Biochemist: The site on this YkgJ family cysteine cluster protein mixes basic and acidic patches with a few nonpolar side chains. How does a 90-residue minibinder complement such a surface, when water competes for every charged group?

The target sequence is MKYQEDLDIAQENKADNKRLGKQMRRTPERKLDEIFHAEHEKAFQDIDCLECANCCKTTSPIFRDVDIKKLAKRFRVKPIQFIDQYLRVDEDEDYVLKLAEPCPFLFDDNSCSVYEDRPRACSEYPHTDRKKMFQIIPLTLTNAEICPAASRIVEAMRNI

The starting binder is MTDEELEEELDELEEKYRELAEELADKKNLSEEKREKFRKWVSSGDPSAIYNYEGPEEVFGSVEEAEEFYDEAYGKEAVRLREEYYEENQ

Here is the predicted structure of the unmutated complex.
């Protein structure tokens, strides 16, 4: 994969993530957001998701009720029919793709067939430019193992 | 305040926030299904997202009400604790 080196680095440094997560949690909320947002911009200047699509190939987003309603409308079916066809309930009682790895909506050129109606979990992935980053520190550290951009962001903060 | 003391204070504040949220869900007599979705809203950390789940919109009449609950039950104190820690450890 084009950005495999970024993922390899995240794996090598995974043992330090408990320490890093606590350091992030102790950082004032505004300062943490400012650091993440600056590193987010740097990472996405260099990374092209059409060259990667690792999240679409290897994981499933969580589908919220509003996401399901939008997609059901797009496919002109009832929400329950969309759920029955594409989704399952996981061990955390979240709606996820029934068949993933890869996502059924991923084209061979790494573009998304439902791009305009993507779940929020996809459209904002890896969630490194939102307000209140302190709320999703464990998720962010997990995403660094999947998303090369998230890996670069987390690695930049590991040395501060 | 030490690193560990801040972490403990934040843990206690988060637990109190979850307890207050459960009390609101009880008061609104949410079904178990909607209660689970309300808990997901609580843990999402995005108080403005009440329309992403079916449960929170039965508890709060507006985004502003949800944000006010978050701020009063959790957000303001969390900011104060982190700032106190930061100032004392400069």
């Amino acid at each position: 994969m084009k950005y495999q080196e970024d993922l390899d680095i995240a794996q090598e440094n995974k043992a330090d993530n408990k320490r890093l997560g606590k350091q992030m949690r102790r950082t004032p909320e505004r300062k943490l957001d400012e650091i993440f947002h600056a590193e987010h911009e740097k990472a996405f200047q260099d990374i092209d998701c059409l060259e990667c699509a690792n999240c679409c190939k290897t994981t499933s987003p969580i589908f919220r009720d509003v996401d399901i309603k939008k997609l059901a409308k797009r496919f002109r079916v009832k929400p329950i029919q969309f759920i029955d066809q594409y989704l399952r309930v996981d061990e955390d009682e979240d709606y996820v793709l029934k068949l993933a790895e890869p996502c059924p909506f991923l084209f061979d050129d790494n573009s998304c067939s439902v791009y305009e109606d993507r779940p929020r979990a996809c459209s904002e992935y890896p969630h490194t430019d939102r307000k209140k980053m302190f709320q999703i520190i464990p998720l962010t550290l997990t995403n660094a193992e999947i998303c090369p951009a998230a890996s670069r962001i987390v690695e930049a903060m590991r040395n501060i | 305040m030490t690193d560990e003391e801040l972490e403990e204070e934040l843990d206690e504040l988060e637990e109190k926030y979850r307890e207050l949220a459960e009390e609101l869900a009880d008061k609104k007599n949410l079904s178990e299904e909607k209660r689970e979705k309300f808990r997901k809203w609580v843990s999402s950390g995005d108080p403005s997202a009440i329309y992403n789940y079916e449960g929170p919109e039965e508890v709060f009449g507006s985004v502003e009400e949800a944000e006010e609950f978050y701020d009063e039950a959790y957000g303001k104190e969390a900011v104060r604790l982190r700032e106190e820690y930061y100032e004392e450890n400069q």

Structural biologist: The structures and outcomes we discuss are all computed, with binding judged from models of the complex rather than measured.

Biochemist: The first trial is D3W/G45D. Asp3, in binder helix 1, forms a salt bridge with target Arg26, and the backbone of loop residue Gly45 hydrogen-bonds to target Gln135.

Structural biologist: It ranks far lower than the start, with no reliable placement of the binder. Tryptophan gives up the charge pairing and aspartate may constrain the loop, so either could be responsible.

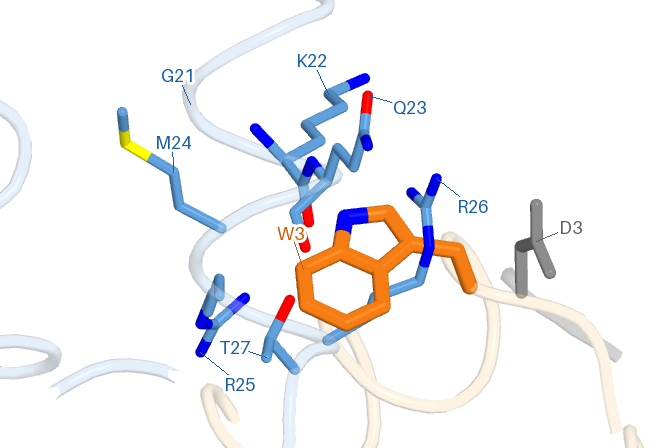
D3W overlaid on the earlier pose near target Lys22, Arg25 and Arg26, with the old side chain gray, the new one orange and target residues blue. Here and below, any dashes link polar atoms that lie close in one sampled model; the description keeps to bonds found in a majority of the models.

Biochemist: What about E14Q/Y53F? Glu14 pairs with target Arg25, and Tyr53 in helix 3 hydrogen-bonds to target Arg64.

Structural biologist: This too ranks far lower, and its docking is uncertain. Both mutations preserve shape but remove a charge or a hydroxyl, which suggests that shape alone is insufficient.

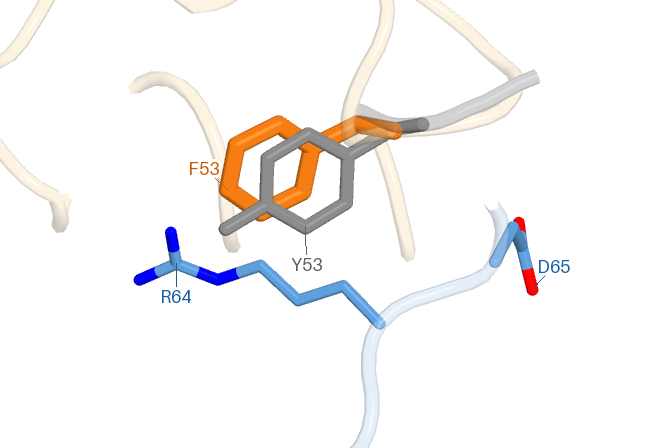
Y53F overlaid on the earlier pose beside target Arg64 and Asp65.

Biochemist: And S43A/V79D? Ser43 in helix 2 has no consistent contact, while Val79 in helix 4 grazes target Glu29.

Structural biologist: The pair ranks higher and becomes the current lead. Ala43 stays clear of the target, while Asp79 hydrogen-bonds to Glu29's backbone despite their matching charges. Binder Asp46 and Asp71 gain salt bridges to target Arg130 and Lys132, and binder Tyr70 meets target Phe134. These additions may explain the gain, though neither mutation is tested alone.

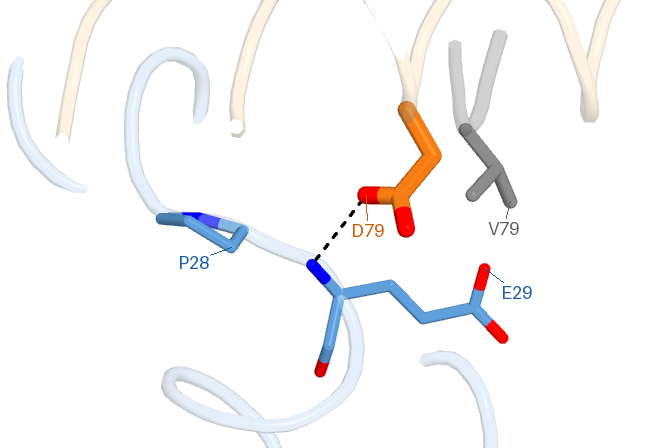
V79D beside target Pro28 and Glu29.

Biochemist: Next is E7Y/E14Y, in helix 1. Glu7 lies against target Lys22 and Arg26, pairing with the latter, and Glu14 pairs with target Arg25.

Structural biologist: The variant ranks far below the current lead, without a dependable pose. Aromatic rings can stack on arginine, but here they seem a poor substitute for negative charge.

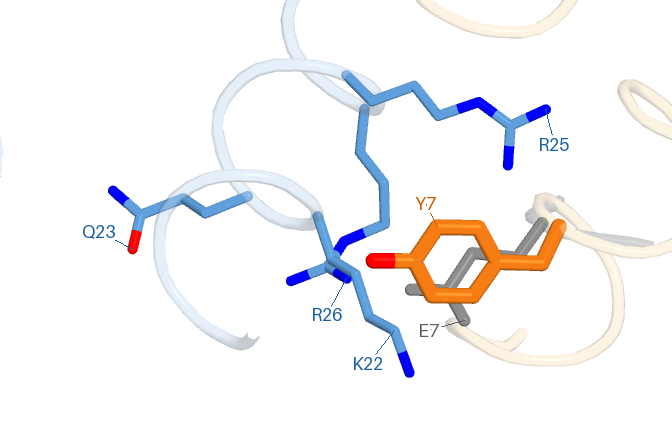
E7Y overlaid on the earlier pose near target Lys22, Arg25 and Arg26.

Biochemist: E7V/Y85T changes the same Glu7 along with Tyr85 in helix 4, which rests against target Arg26 and hydrogen-bonds to it.

Structural biologist: Far lower again, and the complex is unresolved. Arg26 loses both an acid and an aromatic neighbor, and the beta-branched replacements may also weaken their helices.

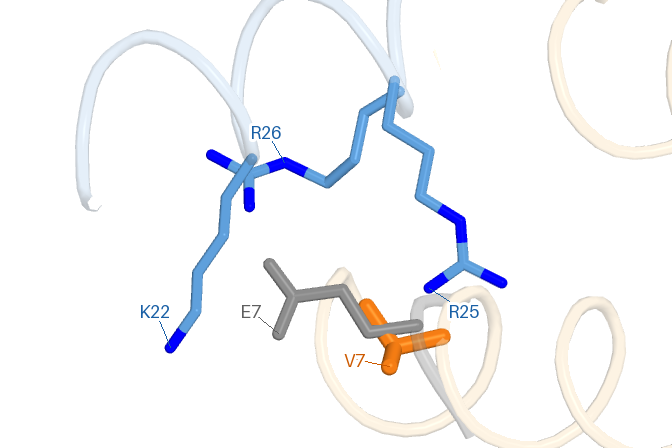
E7V near target Lys22, Arg25 and Arg26.

Biochemist: How does K40F/E83M fare? Lys40 in helix 2 hydrogen-bonds to target Asp92's backbone and pairs with target Asp94. Glu83 in helix 4 touches target Pro28.

Structural biologist: It ranks lower. Met83 keeps the proline contact, but Phe40 only brushes Asp92, and binder Asp71 loses target Lys132. The missing salt bridges are a plausible cost.

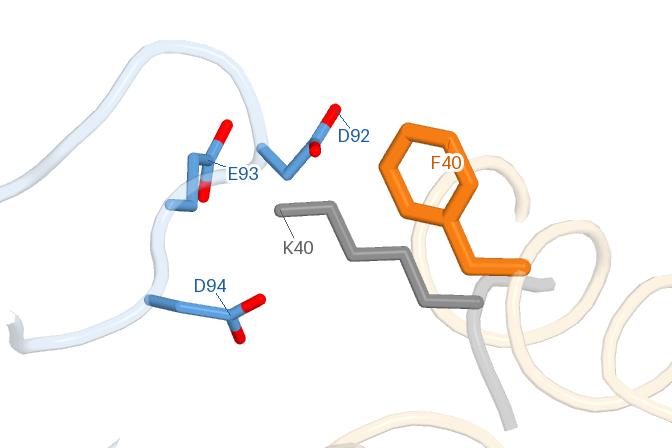
K40F beside target Asp92, Glu93 and Asp94.

Biochemist: Then E7D/P47A. Glu7 still contacts target Lys22 and Arg26, and loop residue Pro47 lightly touches target Gln135.

Structural biologist: This ranks higher, so both mutations enter the current lead. Asp7 keeps the Arg26 salt bridge with less side-chain contact, Ala47 still only skims Gln135, and binder Tyr85 loses its hydrogen bond to Arg26. The contacts don't explain the improvement.

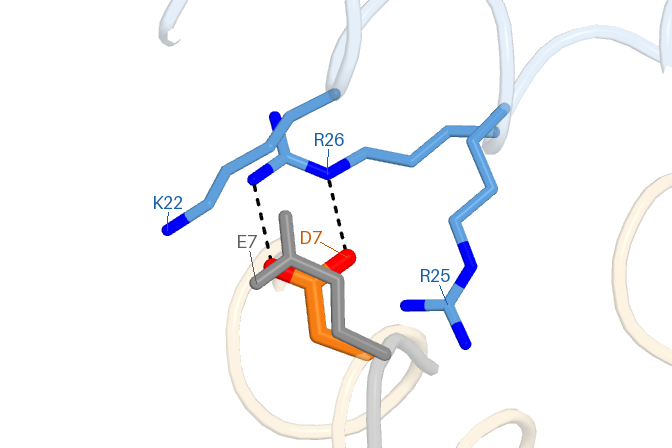
E7D near target Lys22, Arg25 and Arg26.

Biochemist: What of D7G/L10T? Asp7 pairs with target Arg26, and Leu10 lies against target Arg25.

Structural biologist: It ranks far lower and finds no convincing position. Charge and nonpolar surface are lost together, and both replacements are poorer helix formers, any of which could matter.

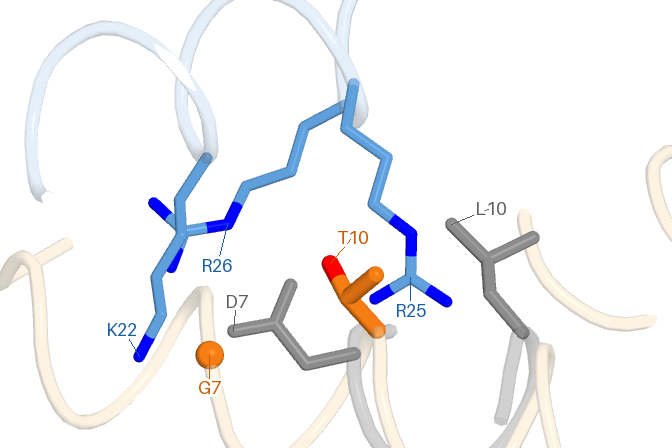
D7G/L10T overlaid on the earlier pose near target Lys22, Arg25 and Arg26.

Biochemist: D3V/D11M replaces the aspartates that pair with target Arg26 and Arg25, respectively.

Structural biologist: The design falls far lower in rank. Val3 still touches Arg26, but Met11 makes no lasting contact, and binder Leu10 and Tyr85 slip off the arginines. Binder Arg82 gains a salt bridge to target Glu29, apparently too little to compensate.

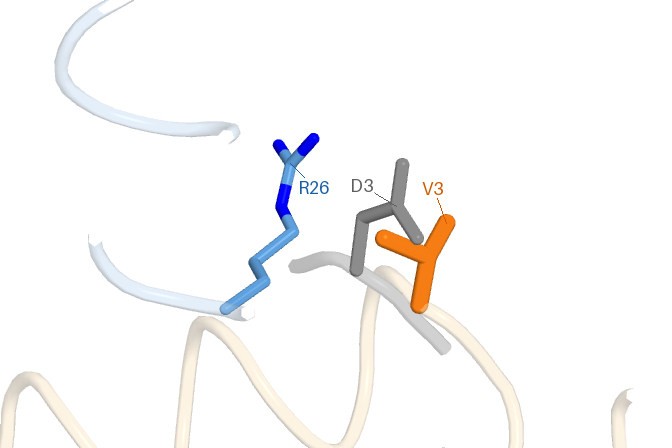
D3V beside target Arg26.

Biochemist: And D3L/Y86L? Asp3 pairs with target Arg26, and Tyr86 in helix 4 covers target Pro28 and Lys31.

Structural biologist: That ranks far lower as well. Leu3 touches Arg26 without balancing its charge, and Leu86 keeps Pro28 but loses Lys31. Those losses seem to outweigh new contacts from binder Asp7 to target Arg25 and binder Tyr70 to target Glu29.

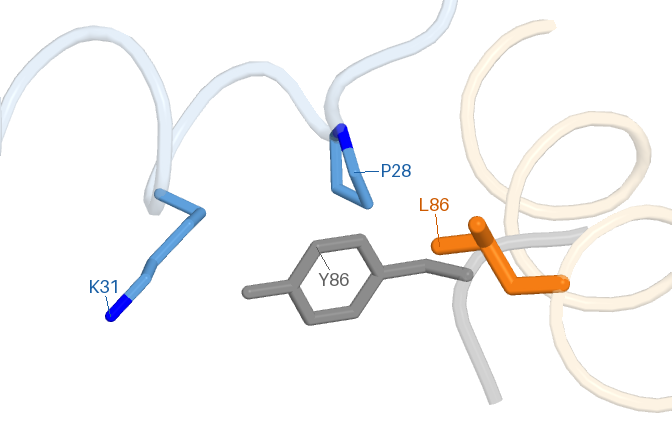
Y86L beside target Pro28 and Lys31.

Biochemist: Now E14L/R82H. Glu14 pairs with target Arg25. Arg82, in helix 4, hydrogen-bonds to Arg25's backbone and lies along target Arg26, Thr27, Pro28 and Phe134.

Structural biologist: The ranking is far lower, with no trustworthy complex. Leucine cannot form the salt bridge, and histidine probably cannot span the same surface as arginine.

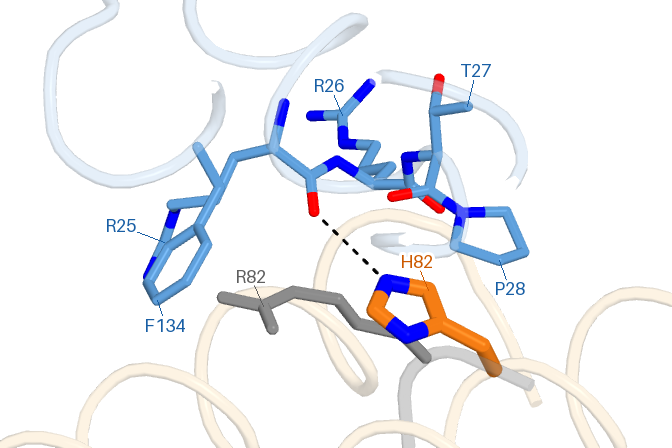
R82H near target Arg25, Arg26, Thr27, Pro28 and Phe134.

Biochemist: R35Q/R82E changes that same Arg82, plus Arg35 in helix 2, which has no regular target partner.

Structural biologist: It ranks far lower, and the placement is unreliable. I suspect position 82, since a glutamate side chain cannot donate a hydrogen bond to a backbone carbonyl, though Gln35 could affect the binder's fold.

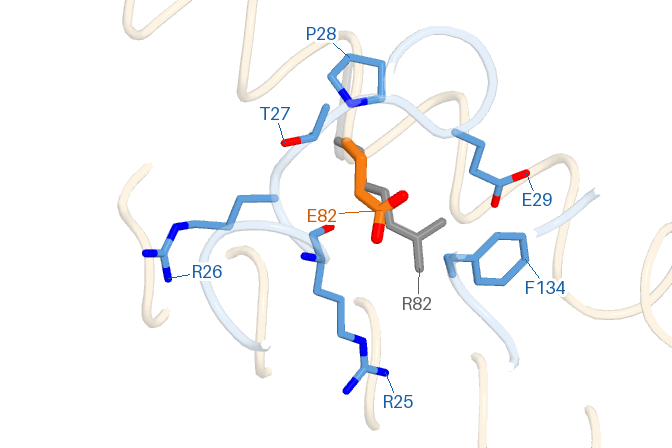
R82E near target Arg25, Pro28, Glu29 and Phe134.

Biochemist: What about E33Q/K40P, both in helix 2? Glu33 has no stable contact, and Lys40 by now only grazes target Asp92.

Structural biologist: The rank is essentially unchanged, and neither mutation is kept. Gln33 hydrogen-bonds to target Glu93, Pro40 makes no persistent contact, and binder Lys37 pairs with target Asp94. Lys40 appears dispensable in this background, unless those gains mask its loss.

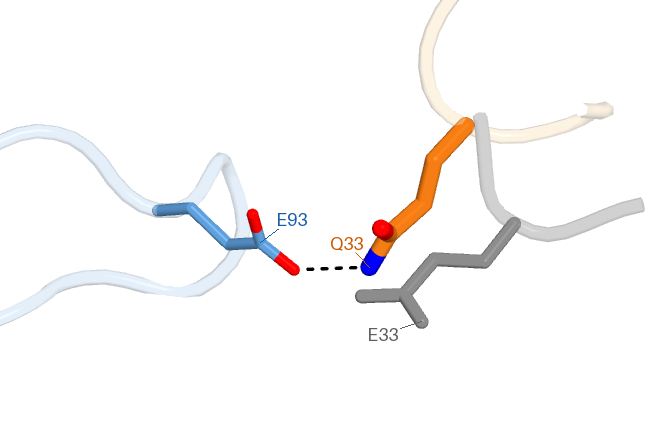
E33Q beside target Glu93.

Biochemist: Next comes D3L/D79V. Asp3 pairs with target Arg26, and Asp79 hydrogen-bonds to target Glu29's backbone.

Structural biologist: This ranks far lower, with no clear binding mode. The other variant carrying Leu3 also drops sharply, so we cannot single out the return to valine.

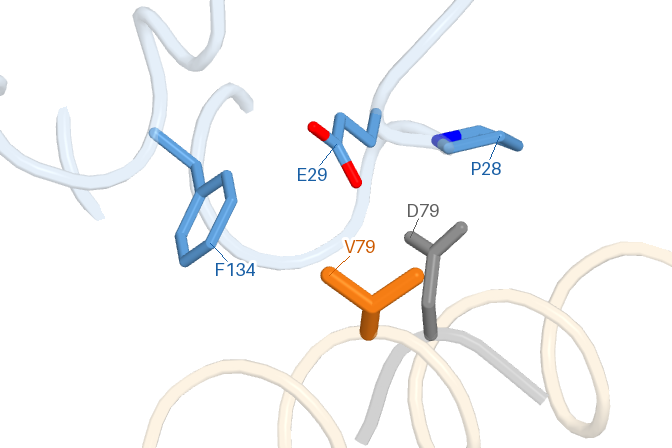
D79V near target Pro28, Glu29 and Phe134.

Biochemist: And E14R/R82K? Glu14 pairs with target Arg25, while Arg82 reaches Arg25's backbone and target Phe134.

Structural biologist: It ranks lower, and the binder shifts. Arg14 has no steady partner, and binder Leu10 and Asp11 lose Arg25, perhaps through charge repulsion. Lys82 keeps the backbone hydrogen bond but loses target Thr27 and Phe134, so it seems only a partial substitute.

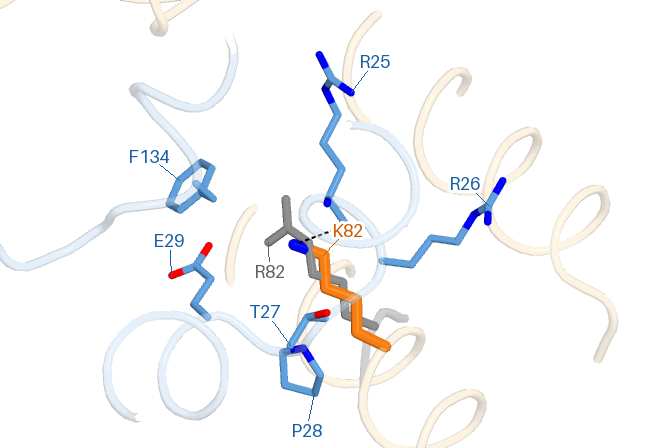
R82K near target Arg25, Arg26, Thr27, Pro28 and Phe134.

Biochemist: How about L10R/D71Y? Leu10 rests against target Arg25, and Asp71 in helix 4 pairs with target Lys132.

Structural biologist: Far lower in rank, and the docking is again doubtful. A positive charge beside Arg25 and the removal of Lys132's partner could each contribute.

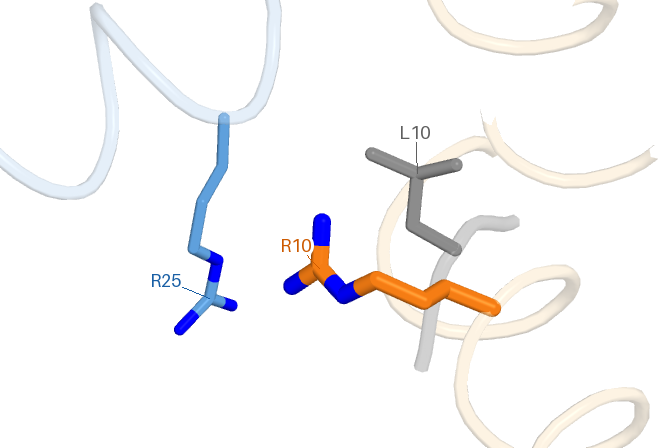
L10R beside target Arg25.

Biochemist: Then A49G/E54R. Neither Ala49 in the loop nor Glu54 in helix 3 contacts the target consistently in the current lead.

Structural biologist: The variant ranks higher and takes over as the current lead. Arg54 pairs with target Asp65, touches target Glu93 and hydrogen-bonds to its backbone. The pose shifts, bringing binder Ala47, Tyr51 and Tyr53 against target Gln135, Leu139 and Ile62, respectively. Reversing the charge plausibly suits this acidic patch, while Gly49, without a contact of its own, may help the loop adjust.

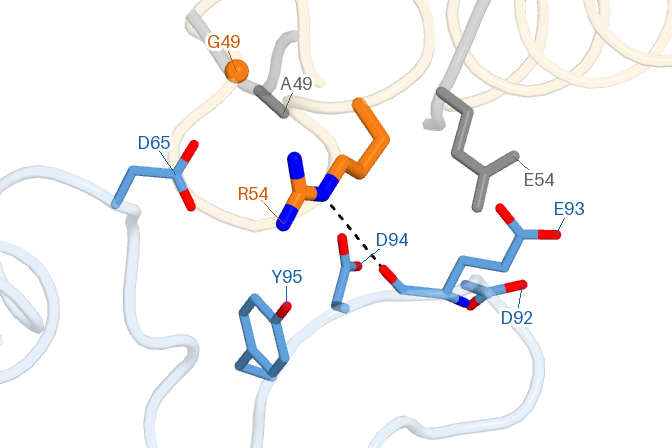
E54R/A49G with the old binder overlaid on the new pose, near target Asp65, Glu93 and Asp94.

Biochemist: What happens with G45P/R82Q? Gly45 skims target Gln135, Ile136 and Pro138, and Arg82 still spans from target Arg25's backbone to Phe134.

Structural biologist: It ranks lower. Gln82 keeps the backbone hydrogen bond but loses Phe134, and Pro45 brushes only Gln135. Binder Ile50 gains target Ile136, but binder Ala47 loses Gln135 and binder Tyr53 loses target Ile62 and Arg64. A stiffer loop, the shorter residue at 82, or both may be responsible.

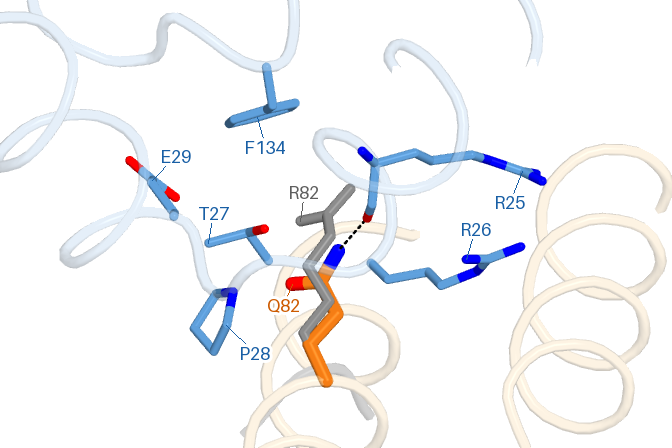
R82Q near target Arg25, Arg26, Thr27, Pro28 and Phe134.

Biochemist: Which design is best overall?

Structural biologist: The one carrying E7D/S43A/P47A/A49G/E54R/V79D. It ranks far higher than the start and has a confidently predicted interface, although real binding is unknown.

Its sequence is MTDEELDEELDELEEKYRELAEELADKKNLSEEKREKFRKWVASGDASGIYNYRGPEEVFGSVEEAEEFYDEAYGKEADRLREEYYEENQ

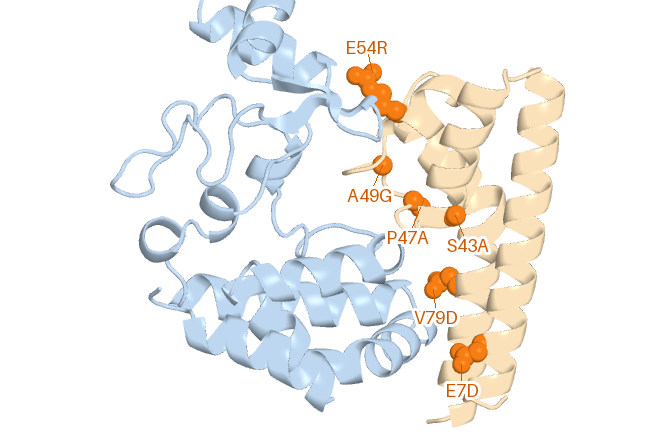
The final complex, with the target pale blue, the binder pale orange and side chains that differ from the start as orange spheres.

Biochemist: So what does this target want from a binder?

Structural biologist: The predictions favor an acidic face on helix 1, with binder Asp3 and Asp7 toward target Arg26, Asp11 and Glu14 toward target Arg25, and Leu6 and Leu10 supplying nonpolar contact.

On helix 4 they favor arginine at 82, long enough to reach both target Arg25's backbone and Phe134. Around it, binder Asp79 meets target Glu29's backbone, Asp71 pairs with target Lys132, and tyrosines at 70, 85 and 86 cover target Phe134, Arg26 and Pro28, respectively. Toward the target's acidic Asp65 and Glu93, they favor positive charge, as in binder Arg54, with Tyr53 alongside against target Ile62 and Arg64.

They disfavor neutralizing or reversing the helix 1 acids, putting positive charge beside target Arg25, and replacing binder Arg82. Because every trial changes two residues, these preferences are inferred from recurring patterns, and no single mutation's share is established.